# Side-chain replacements in a minibinder for a dirigent protein

The target was a dirigent protein from Ceratopteris richardii, and the starting design was a 71-residue minibinder with three helices.

Target sequence: MAFIVAVVLSGLSETAVSAGSKPRQFKGSRLHYYTQLDVRSPGISTAFLRPINTTLSRNFGAGTLFALNVTKEVASTSKLLGSVRGYTVETSYLGFPDSWLLEVAFVEYDDGKYNGTLQLQGLAQQSLTELAITGGSGSFRGAKGYLVVTQVVDSPLSFNNLITQFNNVQLCPLHNH

Starting sequence: MKRKKSWASVLEKLRFLDIKDEYDKRKANGEEISEEDLEFFKHSFEQGKRNFKEYFGEEVSPEEIDELFKM

Computed backbone of the complex, before any changes:
Amino acid sequence: MAFIVAVVLSGLSETAVSAGSKPRQFKGSRLHYYTQLDVRSPGISTAFLRPINTTLSRNFGAGTLFALNVTKEVASTSKLLGSVRGYTVETSYLGFPDSWLLEVAFVEYDDGKYNGTLQLQGLAQQSLTELAITGGSGSFRGAKGYLVVTQVVDSPLSFNNLITQFNNVQLCPLHNH
Amino acid sequence: MKRKKSWASVLEKLRFLDIKDEYDKRKANGEEISEEDLEFFKHSFEQGKRNFKEYFGEEVSPEEIDELFKM
């Protein structure tokens, strides 16, 4: 009993100390990754949100809940770096084509050198591919900036949800001493 | 004519296709669809047809888009 307990506690203490190291602060101005929008498979990638009250509004409160993969390269089989998770909510009464989709999300990112989250918010409009970076955690504590999304792979058939996007993050300089 | 795809158009595409999949699943399972749910599907399918015609109308005919969203 005592030997087994001591060995386990010693091992756990060593692992916990190593795992408790502070994340390395990201000091760069750019970060890029790919998101994989593979939603046609049965699964957990997306779900639609219903309008709050279709009698009072046709589309107010509709949206999409999503959890998508973040990869190092354009191929969906490339190194997994994390996920982008969040939702959109329609804030117009009519919806498309008069859509005003609010997006709130975060990117969970870990490339082995930097790990943490980036907080994303923006208005998803037809003419905009830009989201604000409103904060971050871990390696990205204090982050501010913007993210530009570029479509890289689209379905050759309009009815397929397999889509790959390039995400280019532009960070403002951090205000540190 | 080339359509400009945006983050919004991708999110709308995903949403309308997810709604279609839910409808098709319920029909395939023989599920009864309430009047409230039927109105939701009808409204969503009309919005989906308009969205796809705007973004994919040079790649897919209007008839094919209408068939995709046929109840």
């Amino acid at each position: 009993m005592a030997f087994i307990v001591a060995v386990v506690l010693s091992g756990l203490s060593e692992t916990a100390v190593s795992a408790g190291s502070k994340p390395r602060q990201f000091k760069g101005s750019r970060l890029h990754y790919y998101t994989q929008l593979d939603v046609r498979s049965p699964g957990i990638s997306t779900a639609f949100l219903r309008p709050i009250n279709t009698t009072l509004s046709r589309n107010f409160g509709a949206g999409t809940l999503f959890a998508l993969n973040v990869t190092k390269e354009v191929a969906s089989t490339s190194k997994l770096l994390g996920s982008v998770r969040g939702y959109t909510v329609e804030t117009s009464y009519l919806g498309f084509p008069d859509s005003w989709l609010l997006e709130v999300a975060f990117v969970e990112y870990d490339d082995g050198k930097y790990n943490g989250t980036l907080q994303l918010q923006g208005l998803a409009q037809q003419s905009l591919t830009e989201l604000a970076i409103t904060g971050g955690s871990g390696s990205f504590r204090g982050a501010k900036g913007y993210l530009v999304v570029t479509q890289v792979v689209d379905s050759p058939l309009s009815f397929n949800n397999l889509i790959t996007q390039f995400n280019n993050v532009q960070l403002c300089p951090l205000h540190n001493h | 004519m080339k359509r400009k795809k945006s983050w919004a158009s991708v999110l709308e595409k995903l949403r309308f296709l997810d709604i279609k999949d839910e409808y098709d699943k319920r029909k395939a399972n023989g599920e009864e669809i309430s009047e409230e749910d039927l109105e939701f599907f009808k409204h969503s399918f009309e919005q989906g047809k308009r969205n796809f015609k705007e973004y994919f109308g040079e790649e897919v005919s209007p008839e094919e888009i209408d068939e995709l969203f046929k109840m």

The binder laid its first helix across the target's strands. Binder Trp7 hydrogen-bonded to target Glu103, while binder Val10, Leu14 and Leu17 rested on target Ile163, Leu37 and Phe159, respectively. The second helix reached the target's loops at Arg50 and Phe96, and the third touched target Phe159.

All structures and binding changes came from computational assessment of predicted interfaces, and none was measured. Each design was made from, and compared with, the best one so far, termed the baseline.

## Glu36Lys and Phe56Leu

Modelled with the target, the Glu36Lys and Phe56Leu variant was seemingly a weaker binder. Glu36, in helix 2, had only grazed target Arg50, as loop residue Phe56 had grazed target Asp154. Lysine may have been unwelcome near an arginine, but the variant had no reliable pose in which to check this.

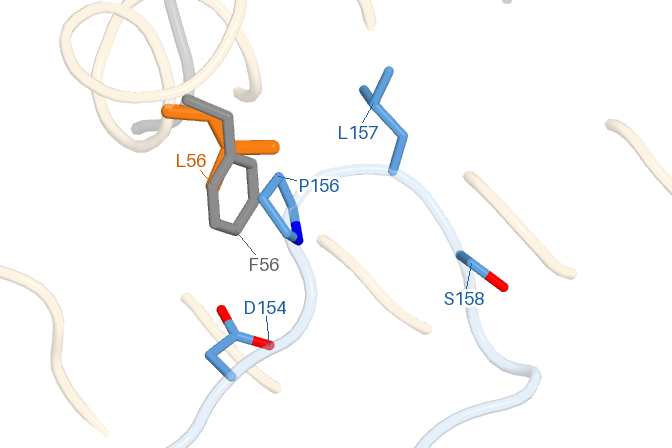
Phe56Leu near target Asp154, Pro156 and Leu157, with the old side chain gray, the new one orange and target residues blue. Each close-up shows one of several predicted models, with close polar atoms joined by dashes; the text counts only contacts that most of the models share.

## Leu17Trp, Gln47Phe and Glu54His

Edited by Leu17Trp, Gln47Phe and Glu54His, the binder was predicted to bind much less strongly. Leu17 had rested on target Phe159, while in helix 2 Glu54 lay against target Phe96 and Gln47 skimmed it. The added rings may have been too bulky, although the new placement was too uncertain to tell.

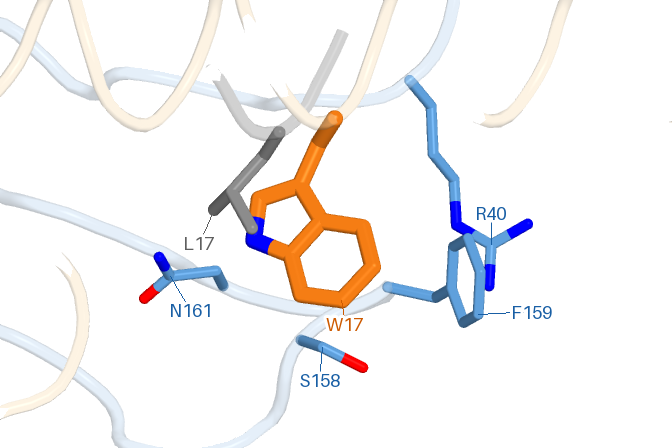
Leu17Trp beside target Arg40, Ser158 and Phe159.

## Lys5Ser, Lys13Ser and Asp37Gln

Against the baseline, Lys5Ser, Lys13Ser and Asp37Gln likely lost heavily on predicted binding. Both lysines had formed salt bridges with target Asp154, and Asp37 with target Arg50. No dependable pose emerged, but neutral side chains could not have preserved these charge pairs, which plausibly helped position the binder.

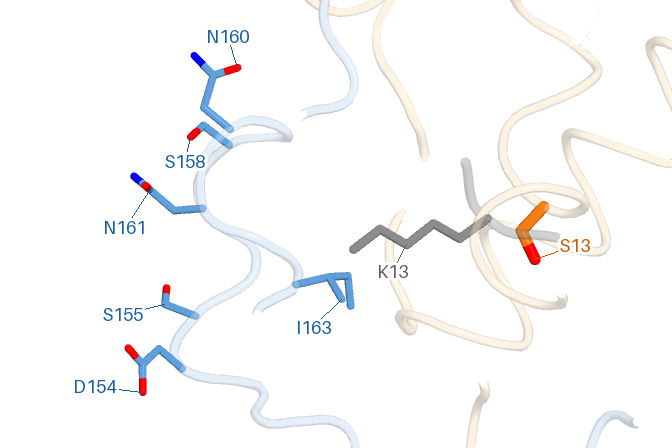
Lys13Ser near target Asp154, Ser155 and Ile163.

## Lys4Pro, Trp7Pro and Asp18Ser

In terms of predicted binding, Lys4Pro, Trp7Pro and Asp18Ser made the binder superior to the baseline, and all were carried forward. Trp7 had reached target Glu103, Ala124 and Val149, among others; Pro7 sat instead on target Thr129, Val149 and Gln151. Ser18 gave up the aspartate's hydrogen bond to target Thr46, and position 4 remained peripheral.

Proline is well tolerated at the start of a helix, and smaller side chains may have let helix 1 settle differently. Consistent with this, binder Leu14 gained contact with target Thr46 and Thr64, and binder Ala8 with target Phe96. No replacement could be credited alone.

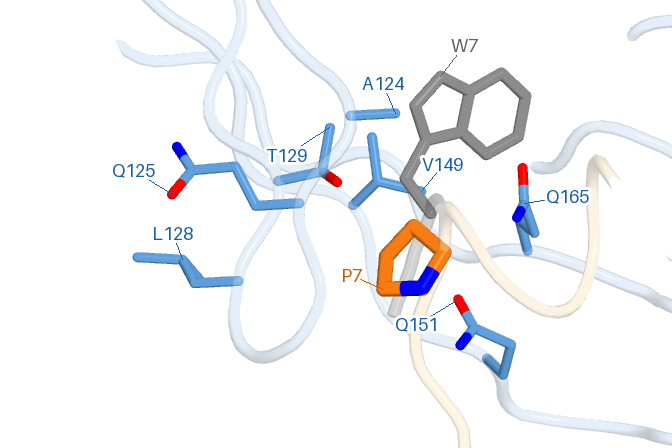
Trp7Pro among target Thr129, Val149, Gln151 and Gln165.

## Val10Asn and Tyr55Phe

When Val10Asn and Tyr55Phe were introduced, computed binding improved, and the pair entered the baseline. Val10 had lain against target Gln151 and Ile163. Asn10 kept the isoleucine contact and hydrogen-bonded to target Gln151 and Gln165, suggesting that a small amide suited this partly polar patch. In helix 2, Phe55 retained the tyrosine's contact with target Phe96 and added target Pro97 and Gln126. Either replacement, or both, could have been responsible.

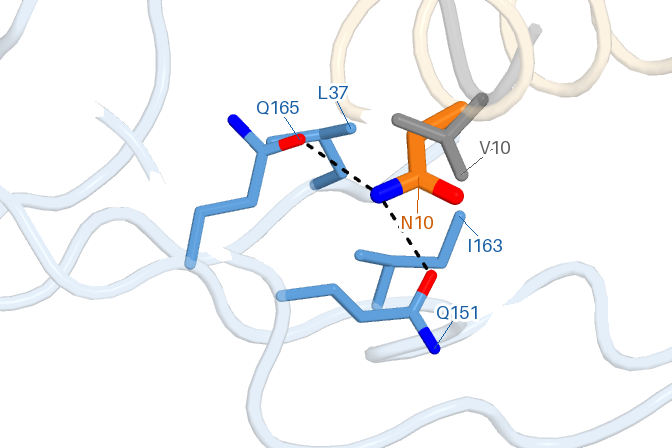
Val10Asn beside target Gln151, Ile163 and Gln165.

## Glu12Arg, Arg15Gln and Lys20His

Against the target, the Glu12Arg, Arg15Gln and Lys20His form performed far worse than the baseline in the prediction. Arg12 turned a like-charge approach to target Glu90 into a salt bridge and hydrogen-bonded to target Ser99. Gln15 and His20 preserved the contacts with target Gly63 and Phe159, respectively. However, binder Pro4 and Ser6 lost their hydrogen bonds to target Gln126, so the local gain may have cost the binder its N-terminal hold.

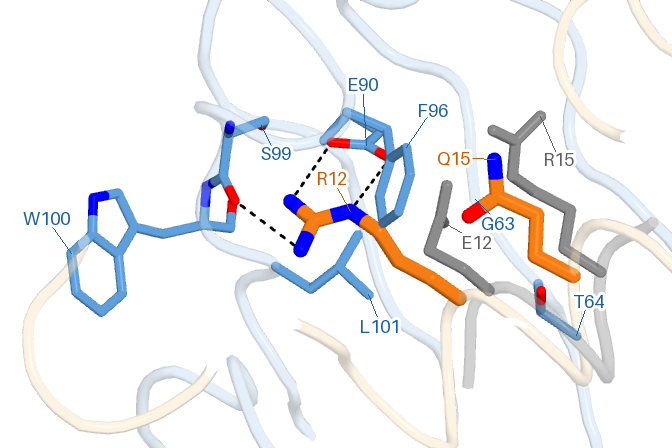
Glu12Arg and Arg15Gln near target Gly63, Glu90, Phe96 and Ser99.

## Arg3Tyr, Glu22Asp and Asn51His

The modelled variant carrying Arg3Tyr, Glu22Asp and Asn51His appeared to be a stronger binder and became the baseline. In helix 2, His51 settled against target Phe96, which the asparagine had only brushed. Tyr3 relinquished the arginine's contact with target Pro97, and Asp22 the glutamate's contact with target Phe48. Meanwhile, the backbone of binder Pro7 gained a hydrogen bond to target Gln165. This bond and the ring-to-ring contact offered plausible, though unseparated, explanations.

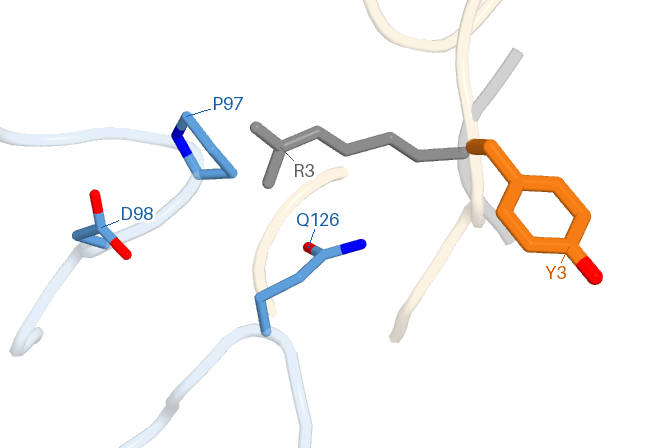
Arg3Tyr near target Pro97, Asp98 and Gln126.

## Lys13Leu, Lys20His and Leu68Met

With Lys13Leu, Lys20His and Leu68Met, the binder was expected to bind less strongly than the baseline. Lys13 by then hydrogen-bonded to the backbone of target Ser155 and lay along target Pro156 and Ile163; leucine, lacking a polar tip, held none of these. His20 left target Phe159, and Met68 moved from that ring to target Ser158. Together, the replacements apparently loosened the hold on this loop.

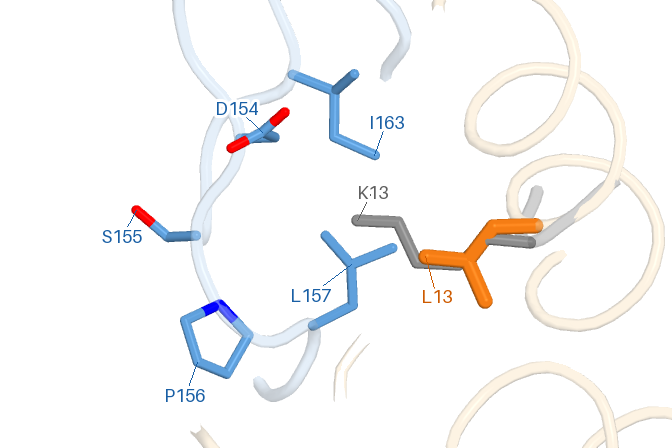
Lys13Leu beside target Asp154, Ser155, Pro156 and Ile163.

## Lys13Glu and Glu36Leu

Lys13Glu with Glu36Leu likely lost to the baseline on modelled binding. Glu13 only skimmed target Ser158 and Ile163, plausibly because a carboxylate could not donate the lysine's hydrogen bond and was poorly matched to nearby target Asp154. Binder Glu59 and Val60 also left target Pro156. Position 36 stayed at the fringe of target Arg50.

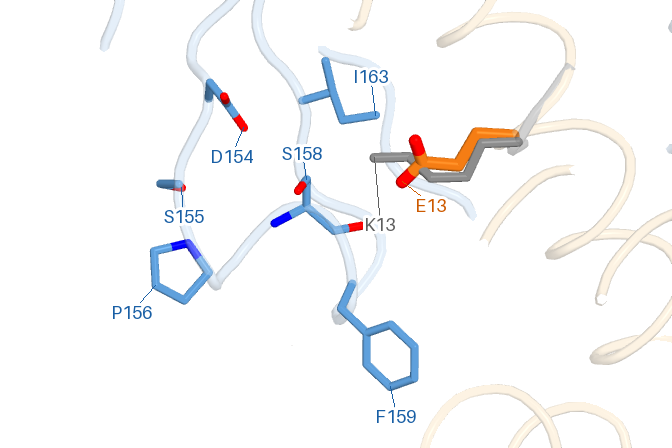
Lys13Glu near target Asp154, Ser158 and Ile163.

## Asn10Arg and Lys13Phe

For predicted binding, Asn10Arg and Lys13Phe made the binder far inferior to the baseline. Arg10 gained a salt bridge with target Asp154 but lost the asparagine's hydrogen bond to target Gln151, and Phe13 found no lasting partner. Binder Pro7 also lost its bond to target Gln165, suggesting that the larger side chains disturbed the seating of helix 1.

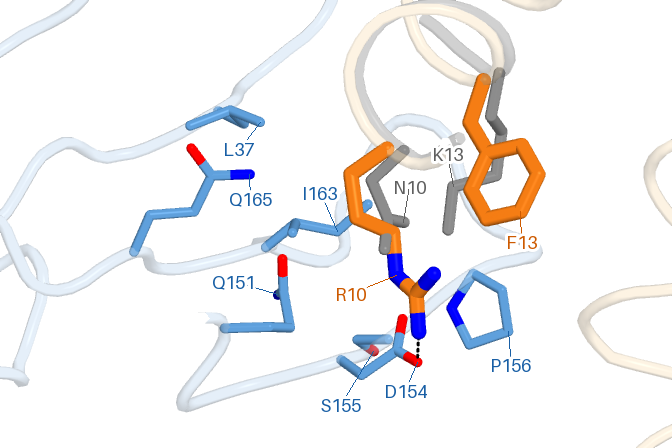
Asn10Arg and Lys13Phe near target Gln151, Asp154 and Ile163.

## Ser6Asp, Lys13Arg and Phe16Trp

Introducing Ser6Asp, Lys13Arg and Phe16Trp greatly weakened computed binding. Arg13 kept the bond to target Ser155 and added a salt bridge with target Asp154, while Trp16 leaned on target Asn59, which the phenylalanine had hardly reached. Asp6, however, lost the serine's hydrogen bond to target Gln126, and the bond from binder Pro4 disappeared too. The damage may therefore have arisen in the N-terminal loop.

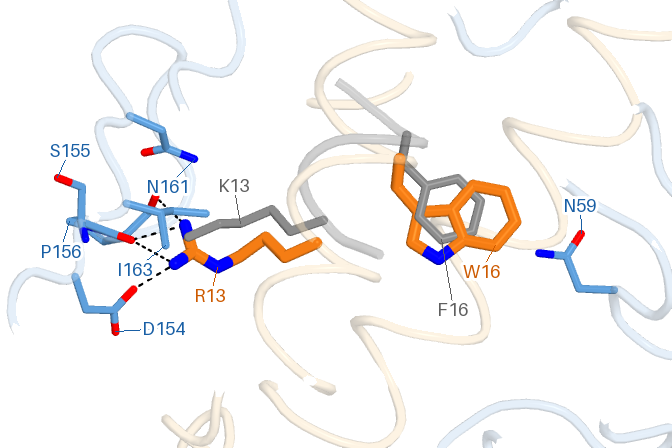
Lys13Arg and Phe16Trp near target Asn59, Asp154 and Ser155.

## Ser9Glu and Glu36Ala

The Ser9Glu and Glu36Ala form was predicted to perform far worse than the baseline. Glu9 kept the serine's contact with target Phe96 and hydrogen-bonded to target Gln126, while binder Pro4 and Ser6 lost their bonds to that glutamine. The longer side chain may have competed for their partner. Ala36, like the glutamate, scarcely met target Arg50.

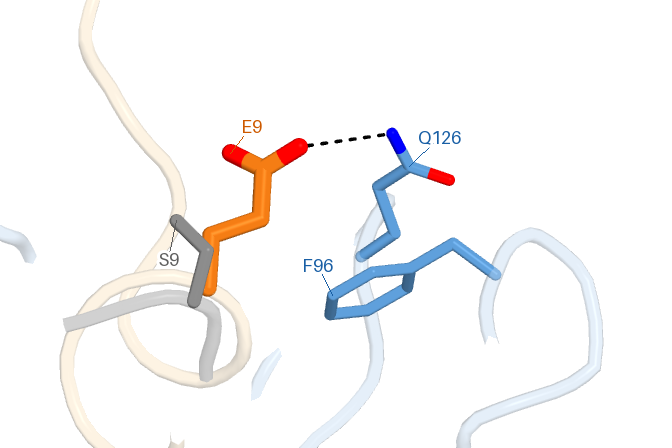
Ser9Glu beside target Phe96 and Gln126.

## Pro4Asn, Pro7Ser and Phe52Trp

In the modelled complex, the Pro4Asn, Pro7Ser and Phe52Trp variant was seemingly a weaker binder. Asn4 lost the backbone bond to target Gln126. Ser7 still hydrogen-bonded to target Gln165, but exchanged contacts with target Thr150 and Gln151 for target Thr129. Trp52 made fuller contact with target Leu157 than the phenylalanine had. Removing the prolines may have left the start of the binder less well ordered.

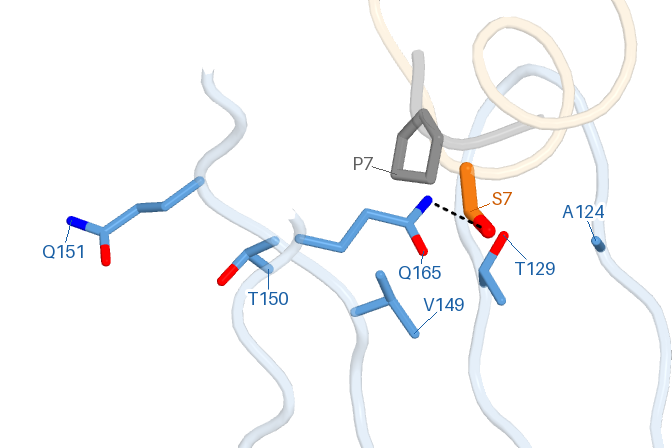
Pro7Ser among target Thr129, Val149, Gln151 and Gln165.

## Pro4Leu, Ser6Ala and Pro7Arg

Once edited by Pro4Leu, Ser6Ala and Pro7Arg, the binder was expected to bind much less strongly. Arg7 formed a salt bridge with target Glu103 and bonded to target Gln165, but abandoned the proline's seat on target Thr150 and Gln151. Neither Leu4 nor Ala6 kept a hydrogen bond to target Gln126. The new charge pair apparently did not compensate.

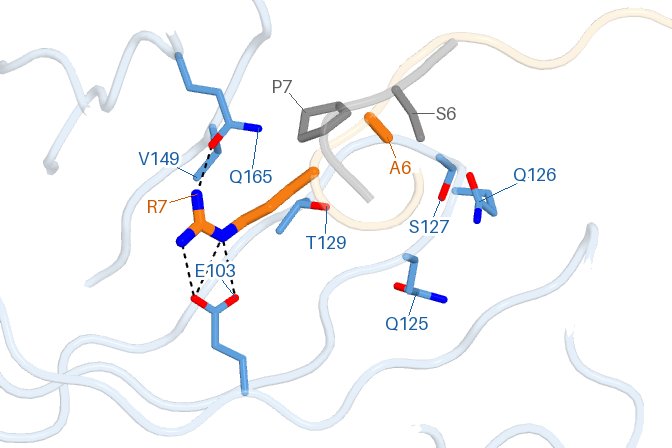
Pro7Arg and Ser6Ala near target Glu103, Gln126 and Gln165.

## Leu11Glu, Glu12Asp and Leu68Gln

Against the baseline, Leu11Glu, Glu12Asp and Leu68Gln likely lost by a wide margin on predicted binding. Leu11 had sat loosely over target Leu101, Glu103 and Ala124, and Glu11 brought a like charge up to that glutamate. Asp12 kept contact with target Phe96 and bonded to target Ser99, but approached target Glu90. Gln68 largely withdrew from target Phe159. The whole binder shifted, possibly through charge repulsion, and its Pro4 and Ser6 lost their bonds to target Gln126.

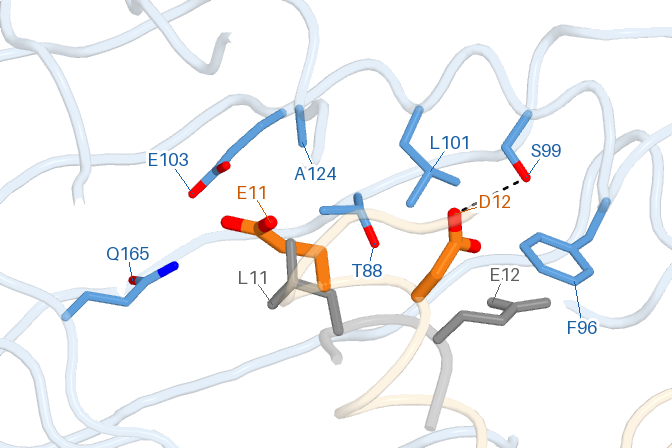
Leu11Glu and Glu12Asp near target Phe96, Ser99, Leu101 and Glu103.

## Tyr3Asn, Ala8Ile and Glu36Asp

Tyr3Asn, Ala8Ile and Glu36Asp left the binder far inferior to the baseline in computed binding. Ala8 had fitted against target Phe96, Ala124 and Gln125; Ile8 kept only Ala124 of these and reached target Leu101. Its branched side chain may have displaced the helix, since binder Pro4 lost its bond to target Gln126 and binder Pro7 left target Gln151. Positions 3 and 36 had little contact before or after.

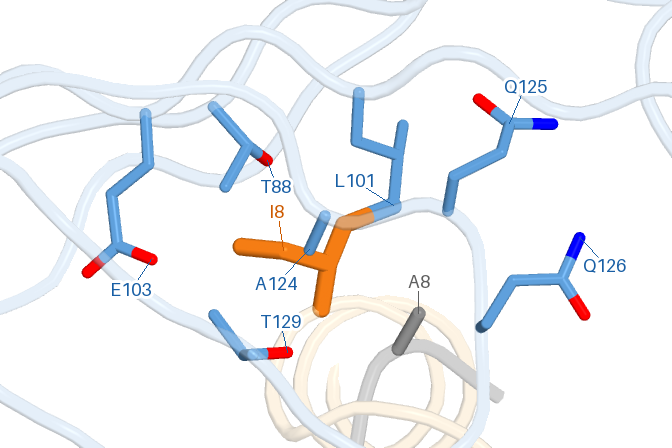
Ala8Ile among target Leu101, Ala124 and Gln125.

## What the target wants from a binder

The best design combined Arg3Tyr, Lys4Pro, Trp7Pro, Val10Asn, Asp18Ser, Glu22Asp, Asn51His and Tyr55Phe. It was predicted to bind far better than the starting design, with a confidently modelled interface.

Final sequence: MKYPKSPASNLEKLRFLSIKDDYDKRKANGEEISEEDLEFFKHSFEQGKRHFKEFFGEEVSPEEIDELFKM

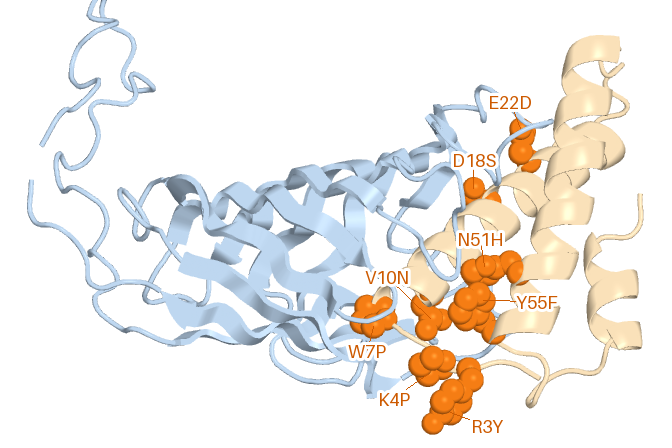
The final complex, with the target pale blue, the binder pale orange and side chains that differ from the start shown as orange spheres.

Because replacements came in groups, preferences at single positions remained inferences. The predictions favored a compact start to helix 1, with binder Pro4 and Ser6 hydrogen-bonded to target Gln126, Pro7 seated on target Val149 and Gln151, and small side chains at positions 8 and 9. Further along, they favored a short amide at position 10 facing target Gln151, and lysine at position 13 reaching the backbone of target Ser155.

The favored design also placed binder Leu14 on target Leu37 and Ile163, binder Leu17, Lys20 and Leu68 around target Phe159, and the rings of binder His51 and Phe55 against target Phe96. Salt bridges joined binder Lys5, Asp21, Asp37 and Glu54 to target Asp154, Arg40, Arg50 and Arg58, respectively.

The predictions disfavored designs that added bulk at positions 7 to 10, replaced Lys13, or brought acidic side chains toward target Glu90, Glu103 or Asp154. They did not reward new salt bridges that came at the expense of the hydrogen bonds holding the binder's N-terminal end to target Gln126 and Gln165.